The target is a Bet v I/Major latex protein domain-containing protein from Brassicales, possibly a single domain of it: MTSIQTLDLEIQVNMTAGRFFNSFKKKEGNFTDKTEAVSVHRDDPKSNSSIQIWNFIVDGKMEQVKEKIEVDEENKSVSFLAIEGDVLEQYKSYKITLDVVPRDGVCVAKWTWEYEKIHDDVPIPTKYIAFVADYTRDLETRLLSES

The starting design was a 70-residue minibinder: MIRFRFEAAASDVEHVKELFAYDLGANEGEKARMKKGFDAMKSLQERTGRPAVFLLDADKREIVMRLAPN

Folding the sequences together gives this model.
Amino acid sequence: MTSIQTLDLEIQVNMTAGRFFNSFKKKEGNFTDKTEAVSVHRDDPKSNSSIQIWNFIVDGKMEQVKEKIEVDEENKSVSFLAIEGDVLEQYKSYKITLDVVPRDGVCVAKWTWEYEKIHDDVPIPTKYIAFVADYTRDLETRLLSES
Amino acid sequence: MIRFRFEAAASDVEHVKELFAYDLGANEGEKARMKKGFDAMKSLQERTGRPAVFLLDADKREIVMRLAPN
Repeated sequence: MTSIQTLDLEIQVNMTAGRFFNSFKKKEGNFTDKTEAVSVHRDDPKSNSSIQIWNFIVDGKMEQVKEKIEVDEENKSVSFLAIEGDVLEQYKSYKITLDVVPRDGVCVAKWTWEYEKIHDDVPIPTKYIAFVADYTRDLETRLLSES
Repeated sequence: MIRFRFEAAASDVEHVKELFAYDLGANEGEKARMKKGFDAMKSLQERTGRPAVFLLDADKREIVMRLAPN
């Protein structure tokens, strides 16, 4: 019997929670110089959900993932549910949730993984955690340069 | 500030070690000392059957390891 496992990454982001969170609501998405070609599709133009296809380089290899993205404005939360892609070769389920938590003039990006391995030999998803940490720093830099 | 929190079984310890080395860029002496700590925790986990919590602070290049609460 397999079970859902979790892990957390917390990164301080030197801007307000609203500013950082709002970057995830943009129609064009939050892309950095380290991501390649991304497609954006919406299931329902009136909803806070969409489907995106990401091409990115992790551990020196190109990977692709198709994710259902849901935005919760009230809680400043964004979830990324993998529905197709390289990551699902190792995980039966794979979901990342970003919670943007205000902290005295800045915020903390709290990234939570929820995943189920296809078998016990599959590693915990440390390479994707490292990628997300780099992504968060790169996005912070880009957003700060836009003011 | 970059902080990681893992609750991991003994079988996952090698992957936690890899993330720690990646994020800290540890020299060979530091890797040897860290390995000793990771090996000790894995042994404790095997004896008790309990997972461990690993708290990594990437800026300070520190890791705290302890058995998960009951």

The site on the target comprised a strand running from Leu7 to Gln12, nearby strand residues Val108 and Lys117, a loop from Val122 to Ile124, and a helical face from Thr126 to Arg137. The binder's first strand lay along the target strand, joined to it by backbone hydrogen bonds, while its first helix met the target's loop and helix.

All structures and effects described here came from computation, and none from experiment. Each step was compared with the parent sequence, the best design up to that point, and its substitutions were carried forward only if it ranked higher.

## Step 1: F6W + H15N

Binder Phe6 rested against target Leu7 and Ile129, and binder His15 against target Pro123. The double substitution ranked lower, and the variant could not be placed reliably on the target. Tryptophan may have crowded the site, or asparagine may have covered the proline less well, but the two effects could not be separated.

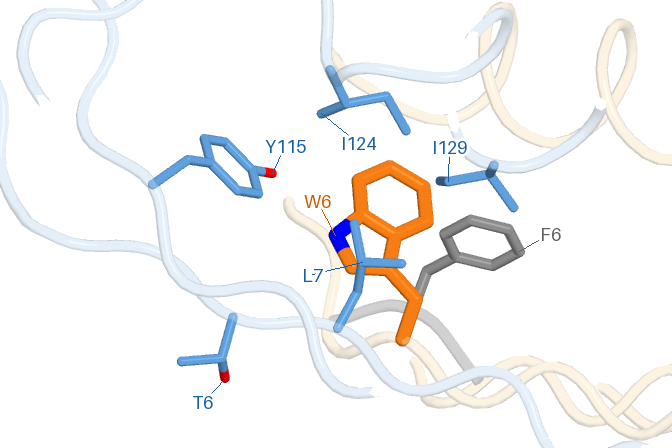
F6W, with the old side chain in gray, the new one in orange, and target residues including Leu7, Ile124 and Ile129 in blue. These views use one predicted model apiece and draw its polar contacts as dashes; the text follows the consensus of the predictions, so the two can differ.

## Step 2: Y22W

Tyr22, in the binder's first helix, had no consistent contact with the target. Tryptophan left the ranking essentially unchanged, so tyrosine stayed. The larger ring reached target Ala130 and Asp134, and binder Phe6 picked up target Ile124, showing that added contacts need not improve a design.

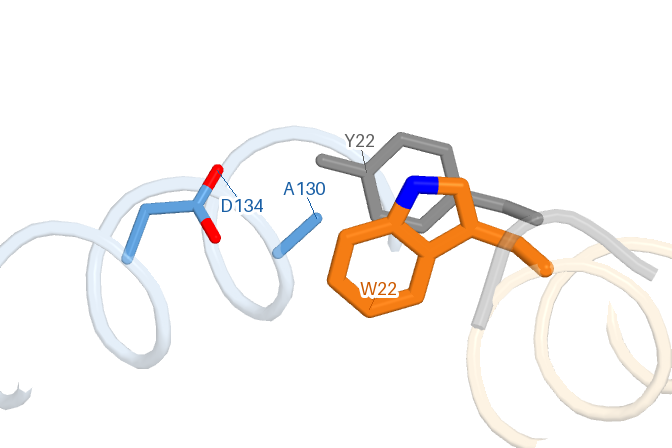
Y22W beside target Ala130 and Asp134.

## Step 3: F4R

Phe4, on the binder's first strand, lay against target Leu9 and Ile129. Arginine was predicted to destabilize the complex severely. No dependable binding arrangement emerged, probably because a charged group is costly to bury between hydrophobic side chains.

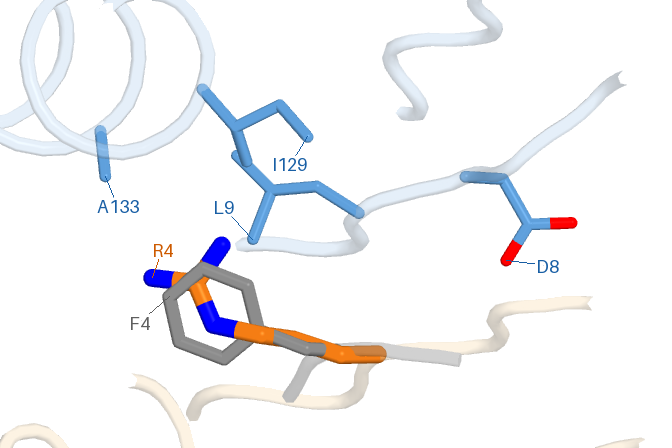
F4R among target Asp8, Leu9, Ile129 and Ala133.

## Step 4: F4Y

The same binder ring, next to target Leu9 and Ile129, was given a hydroxyl group. The predicted effect was neutral, and phenylalanine remained. Tyrosine preserved both contacts, while binder Phe6 gained target Ile124 and binder Leu19 gained target Ile129. The site apparently tolerated the hydroxyl without profiting from it.

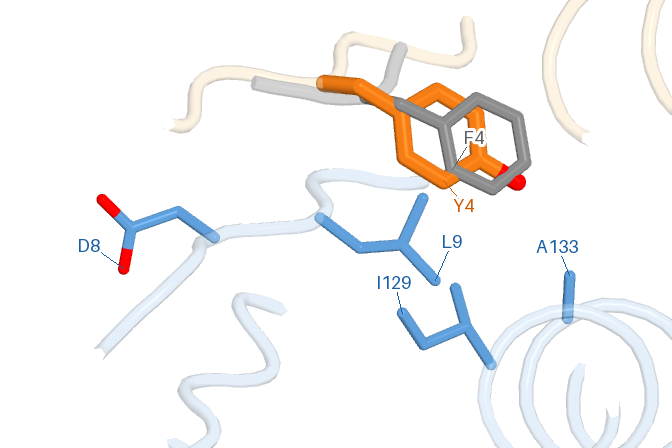
F4Y with target Leu9 and Ile129 nearby.

## Step 5: R5L

Binder Arg5 touched target Asp8 and shared a backbone hydrogen bond with it. The leucine variant was a poorer predicted binder, with no well-defined position on the target. Leucine can form the same backbone bond, so the likelier problem was a nonpolar side chain beside an acidic neighbor.

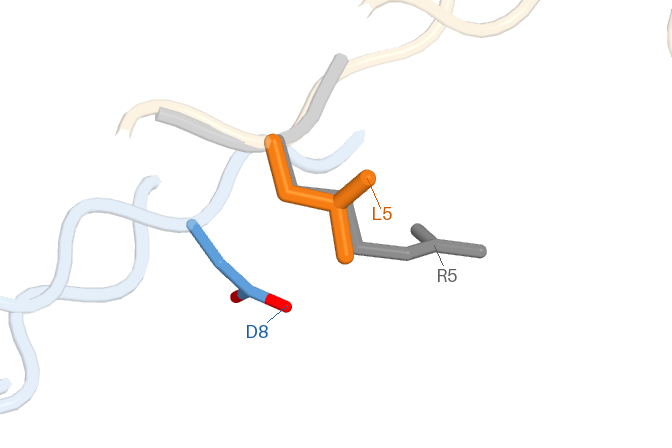
R5L opposite target Asp8.

## Step 6: R5H + P51S

Binder Arg5, the partner of target Asp8, was changed along with Pro51, a binder loop residue with no steady role at the interface. The variant ranked about level with the parent sequence and was not kept. His5 retained the backbone bond but lost the packing against the aspartate, and Ser51 formed no lasting contact. Together with step 5, this suggested that polarity at position 5 mattered more than arginine itself.

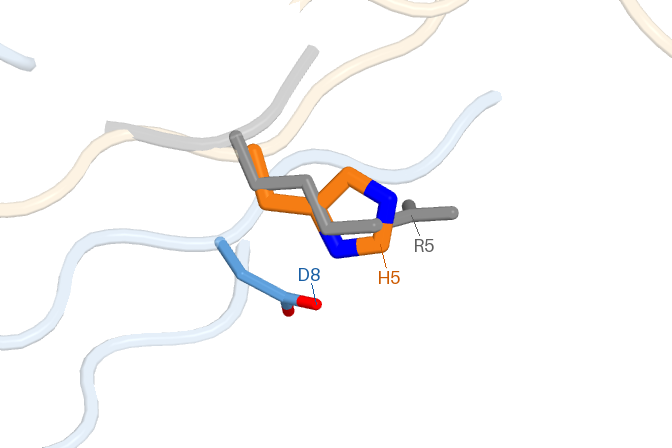
R5H next to target Asp8.

## Step 7: M1A + I2L

Binder Met1 formed a backbone hydrogen bond with target Gln12 and lay against both it and target Val108, while binder Ile2 touched target Ile11 and Arg137. The pair of substitutions was expected to hurt greatly, and the modelled complex was unreliable. Alanine removes most of methionine's packing surface and leucine is less inclined than isoleucine to form a strand, so either could have loosened this end.

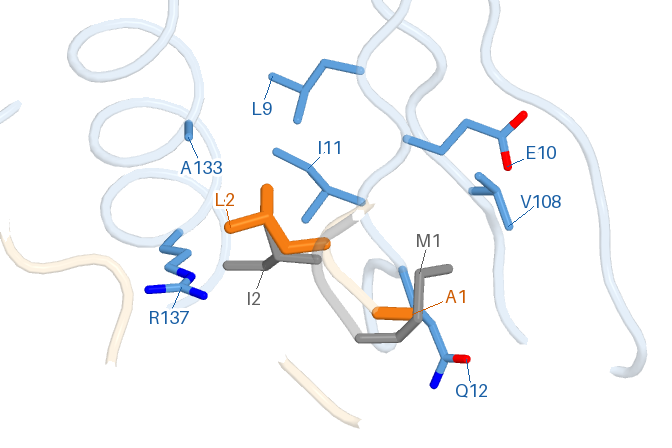
M1A + I2L near target Ile11, Gln12, Val108 and Arg137.

## Step 8: F6I

Binder Phe6, in contact with target Leu7 and Ile129, was replaced by isoleucine. This variant ranked higher and became the parent sequence. Ile6 kept only the contact with target Leu7, while binder Leu19 now reached target Ile129. A smaller, β-branched side chain suits a strand and may have let the binder's helix settle closer.

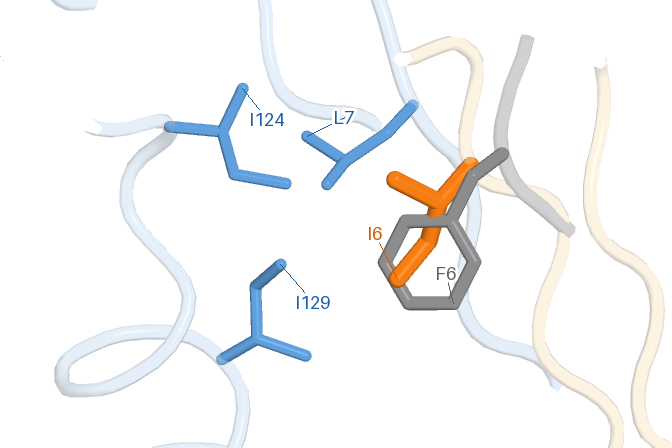
F6I with target Leu7, Ile124 and Ile129.

## Step 9: I6V + L19P

Binder Ile6 met target Leu7, and Leu19, in the binder's first helix, covered target Thr126, Ile129 and Ala130. The predicted effect was strongly negative, and no trustworthy complex was obtained. Proline was the likelier cause, since it lacks the backbone amide hydrogen that a helix relies on, although the shorter valine may have contributed.

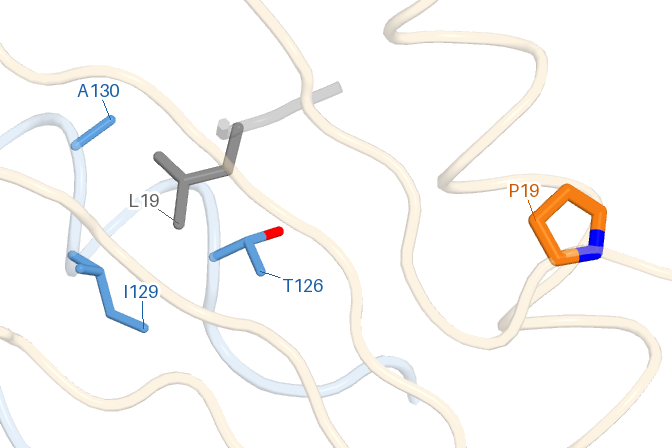
L19P laid onto the parent's pose, with target Thr126, Ile129 and Ala130.

## Step 10: D12Y

Asp12, in the binder's first helix, formed a salt bridge with target Lys117, hydrogen-bonded to the backbone of target Ile124, and touched target Pro123 and Ile124. With tyrosine the design ranked far lower, and its placement became uncertain. A bulky, neutral ring cannot make the salt bridge and probably fitted poorly against the loop.

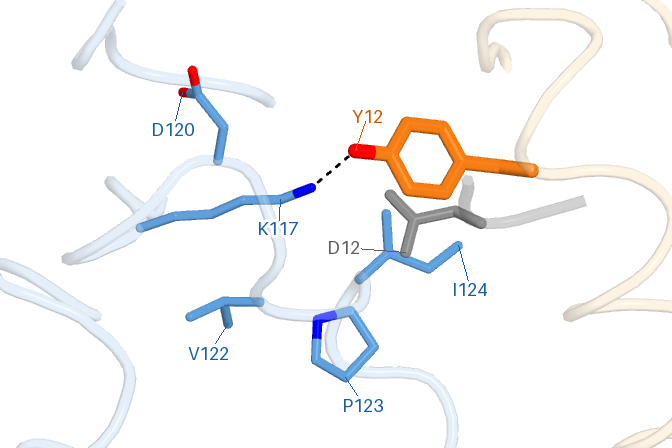
D12Y near target Lys117, Pro123 and Ile124.

## Step 11: D12K

This substitution reversed the charge of binder Asp12, which linked target Lys117 and the backbone of target Ile124. The result was a much poorer predicted binder that lacked a clear binding geometry. The new lysine would presumably repel the target's lysine, and it cannot accept a hydrogen bond as a carboxylate does.

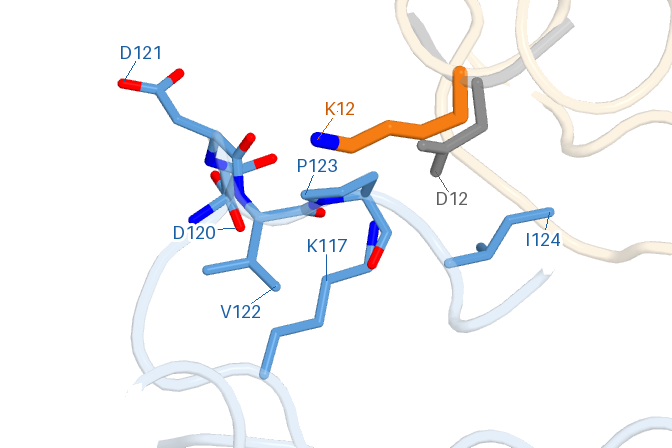
D12K superimposed on the parent's pose, with target Lys117 and Asp120 through Ile124.

## Step 12: I6M + A8L

On the binder's first strand, Ile6 lay against target Leu7 and Ala8 only grazed target Ile124. Lengthening both side chains was predicted to destabilize the complex greatly, and no reliable contacts could be assigned. Methionine gave up β-branching and leucine may have crowded the target loop, but neither was tested alone.

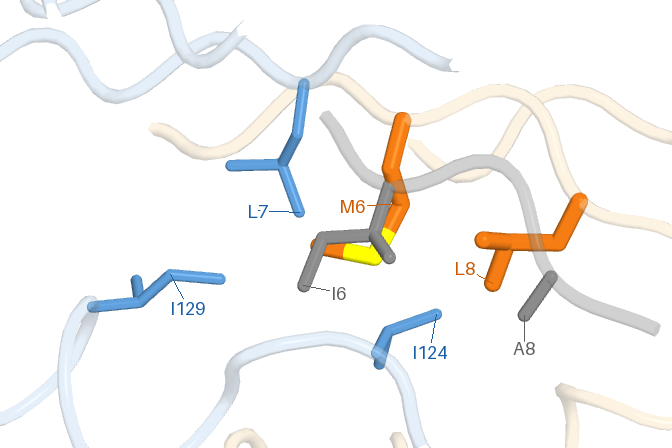
I6M + A8L beside target Leu7, Ile124 and Ile129.

## Step 13: F4I

Binder Phe4, still touching target Leu9 and Ile129, was changed to isoleucine. The predicted effect was positive, and F4I joined F6I in the parent sequence. Ile4 contacted only target Leu9, so added contacts did not explain the gain. As at position 6, a compact hydrophobic residue with a preference for strands may have supported the backbone pairing.

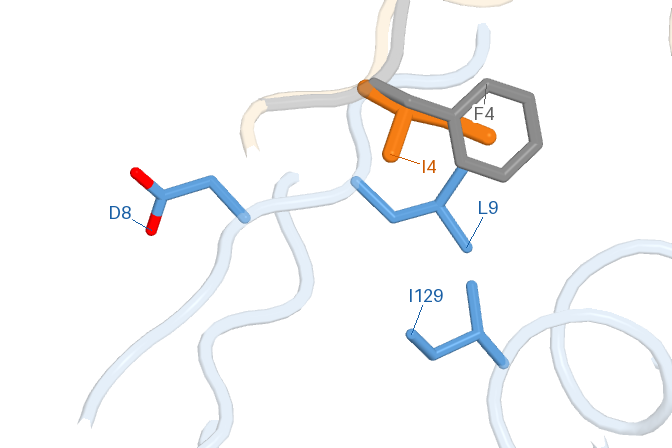
F4I with target Asp8, Leu9 and Ile129.

## Step 14: I4K

Lysine took the place of binder Ile4, the neighbor of target Leu9. The design fell far down the ranking and had no convincing position on the target. As with arginine in step 3, the likely reason was a charge introduced into a nonpolar patch.

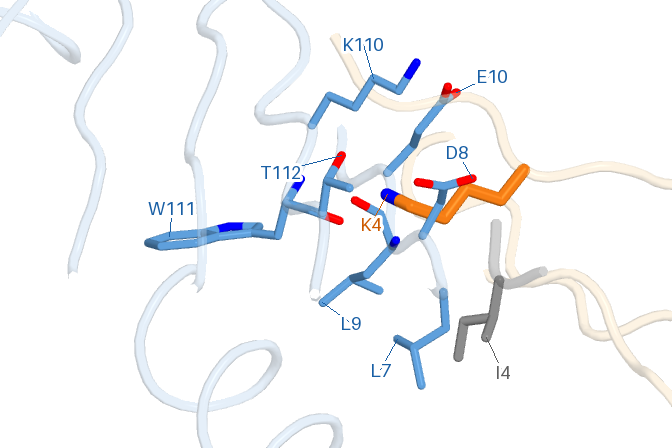
I4K overlaid on the parent's pose, with target Leu7 through Glu10 and Lys110 through Thr112.

## Step 15: M1Y + V16S

Binder Met1 lay against target Gln12 and Val108, while Val16, in the binder's first helix, just brushed target Ile124 and Thr126. Together the substitutions were expected to hurt badly, and the model left the interface unresolved. A rigid ring may have fitted less well than flexible methionine, or serine may have weakened the packing of the helix.

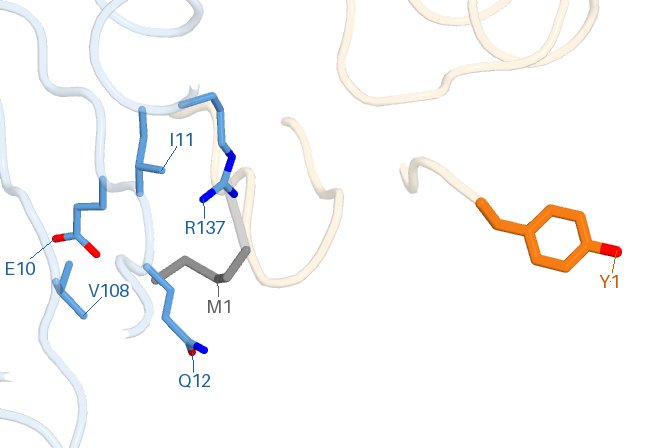
M1Y laid onto the parent's pose, near target Gln12, Val108 and Arg137.

## Step 16: I2K + A8L

Binder Ile2 rested on target Ile11, and binder Ala8 made marginal contact with target Ile124. The variant ranked far lower. Lys2 contacted target Leu9 instead, and Leu8 still hardly reached the target. Binder Ile6 gained a contact with target Ile124, but binder Asp12 lost its hydrogen bond to that residue's backbone. Either a charge among hydrophobic residues or a disturbed fit at the loop could have been responsible.

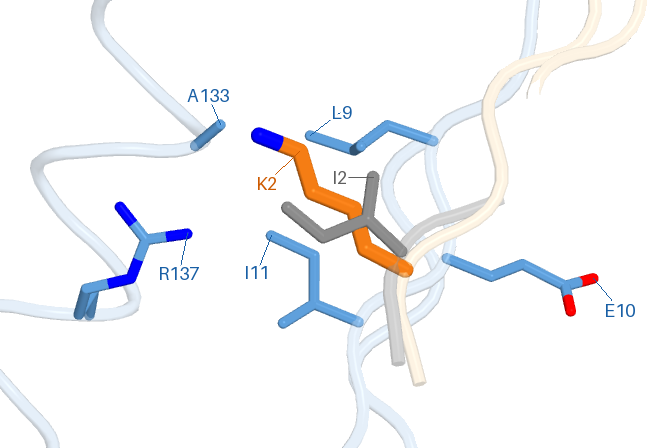
I2K among target Leu9, Ile11, Ala133 and Arg137.

## Step 17: I2M + D23I

Binder Ile2 touched target Ile11, while Asp23, in the binder's first helix, only skimmed target Ala133. This pair was predicted to stabilize the complex greatly, and both substitutions entered the parent sequence. Met2 spanned target Leu9, Ile11 and Ala133, bridging strand and helix, whereas Ile23 stayed at the fringe of target Ala133. Methionine's reach offered a plausible explanation, but removing a charge beside the nonpolar patch may also have helped, and the two were not separated.

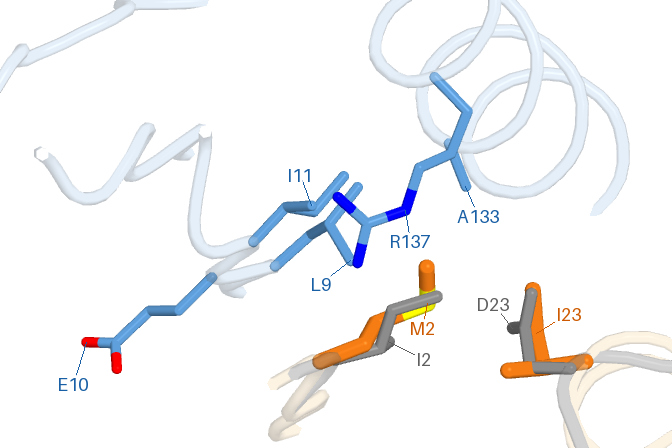
I2M + D23I with target Leu9, Ile11, Ala133 and Arg137.

## Step 18: D12L

Binder Asp12, bonded to target Lys117 and the backbone of target Ile124, was exchanged for the similarly shaped but nonpolar leucine. The predicted effect was sharply negative. Leu12 still touched target Ile124, and binder Met2 gained target Arg137, but the salt bridge and hydrogen bond were gone. Along with steps 10 and 11, this pointed to the carboxylate as the important feature.

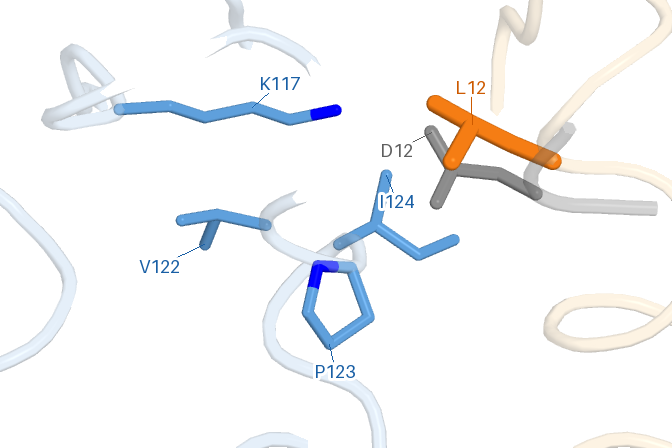
D12L beside target Lys117, Val122, Pro123 and Ile124.

## Step 19: R3K + I4R

Binder Arg3 held target Glu10 through a backbone hydrogen bond and a salt bridge, and binder Ile4 lay against target Leu9. The variant was a far poorer predicted binder and could not be positioned with confidence. R3K conserves the charge, so suspicion fell mainly on I4R, in keeping with steps 3 and 14.

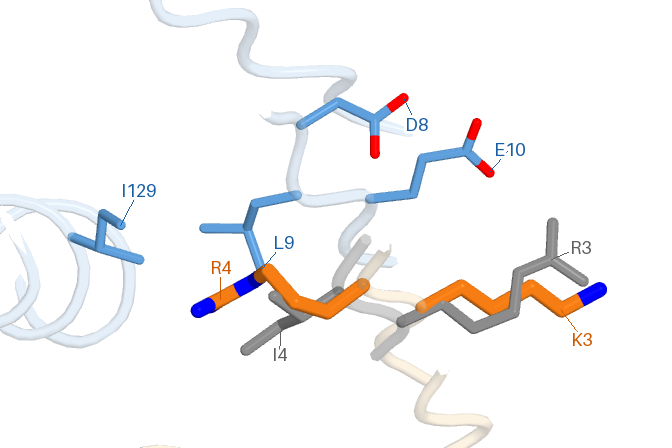
R3K + I4R near target Asp8, Leu9, Glu10 and Ile129.

## The resulting design

The best design was that of step 17, which carried I2M + F4I + F6I + D23I and ranked far above the start: MMRIRIEAAASDVEHVKELFAYILGANEGEKARMKKGFDAMKSLQERTGRPAVFLLDADKREIVMRLAPN

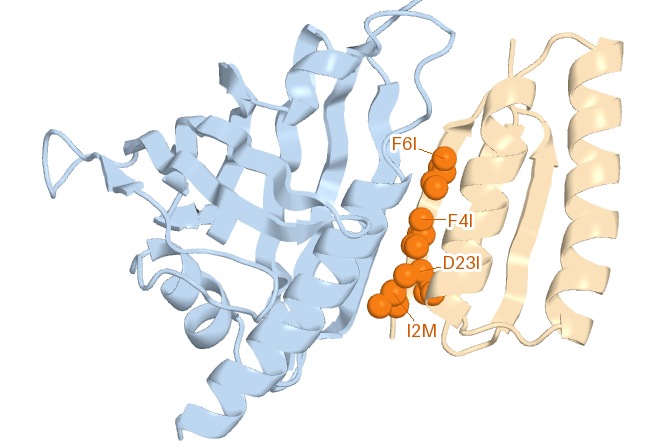
The final complex, with the target in pale blue, the binder in pale orange, and side chains that differ from the start as orange spheres.

The predictions favored a binder whose residues 1, 3 and 5 paired through the backbone with target Gln12, Glu10 and Asp8. Along this edge, binder Met1 also covered target Val108, binder Arg3 made a salt bridge with target Glu10, and position 5 appeared to prefer a polar side chain. The alternating positions were best nonpolar and aliphatic: isoleucine at 4 and 6 against target Leu9 and Leu7, and methionine at 2, introduced together with Ile23, reaching across to the target helix.

On the binder's helix, the predictions strongly favored Asp12, which engaged both target Lys117 and the backbone of target Ile124. Binder His15 lay on target Pro123, binder Leu19 covered the target's helical face, and binder Tyr22 ended up touching target Ala130 and hydrogen-bonding to target Asp134. The clearest things to avoid were positive charge at position 4, leucine at 5, and loss of the carboxylate at 12. Replacement of Met1, lysine at 2, tryptophan at 6, leucine at 8 and proline at 19 were also disfavored, though only on the evidence of paired substitutions.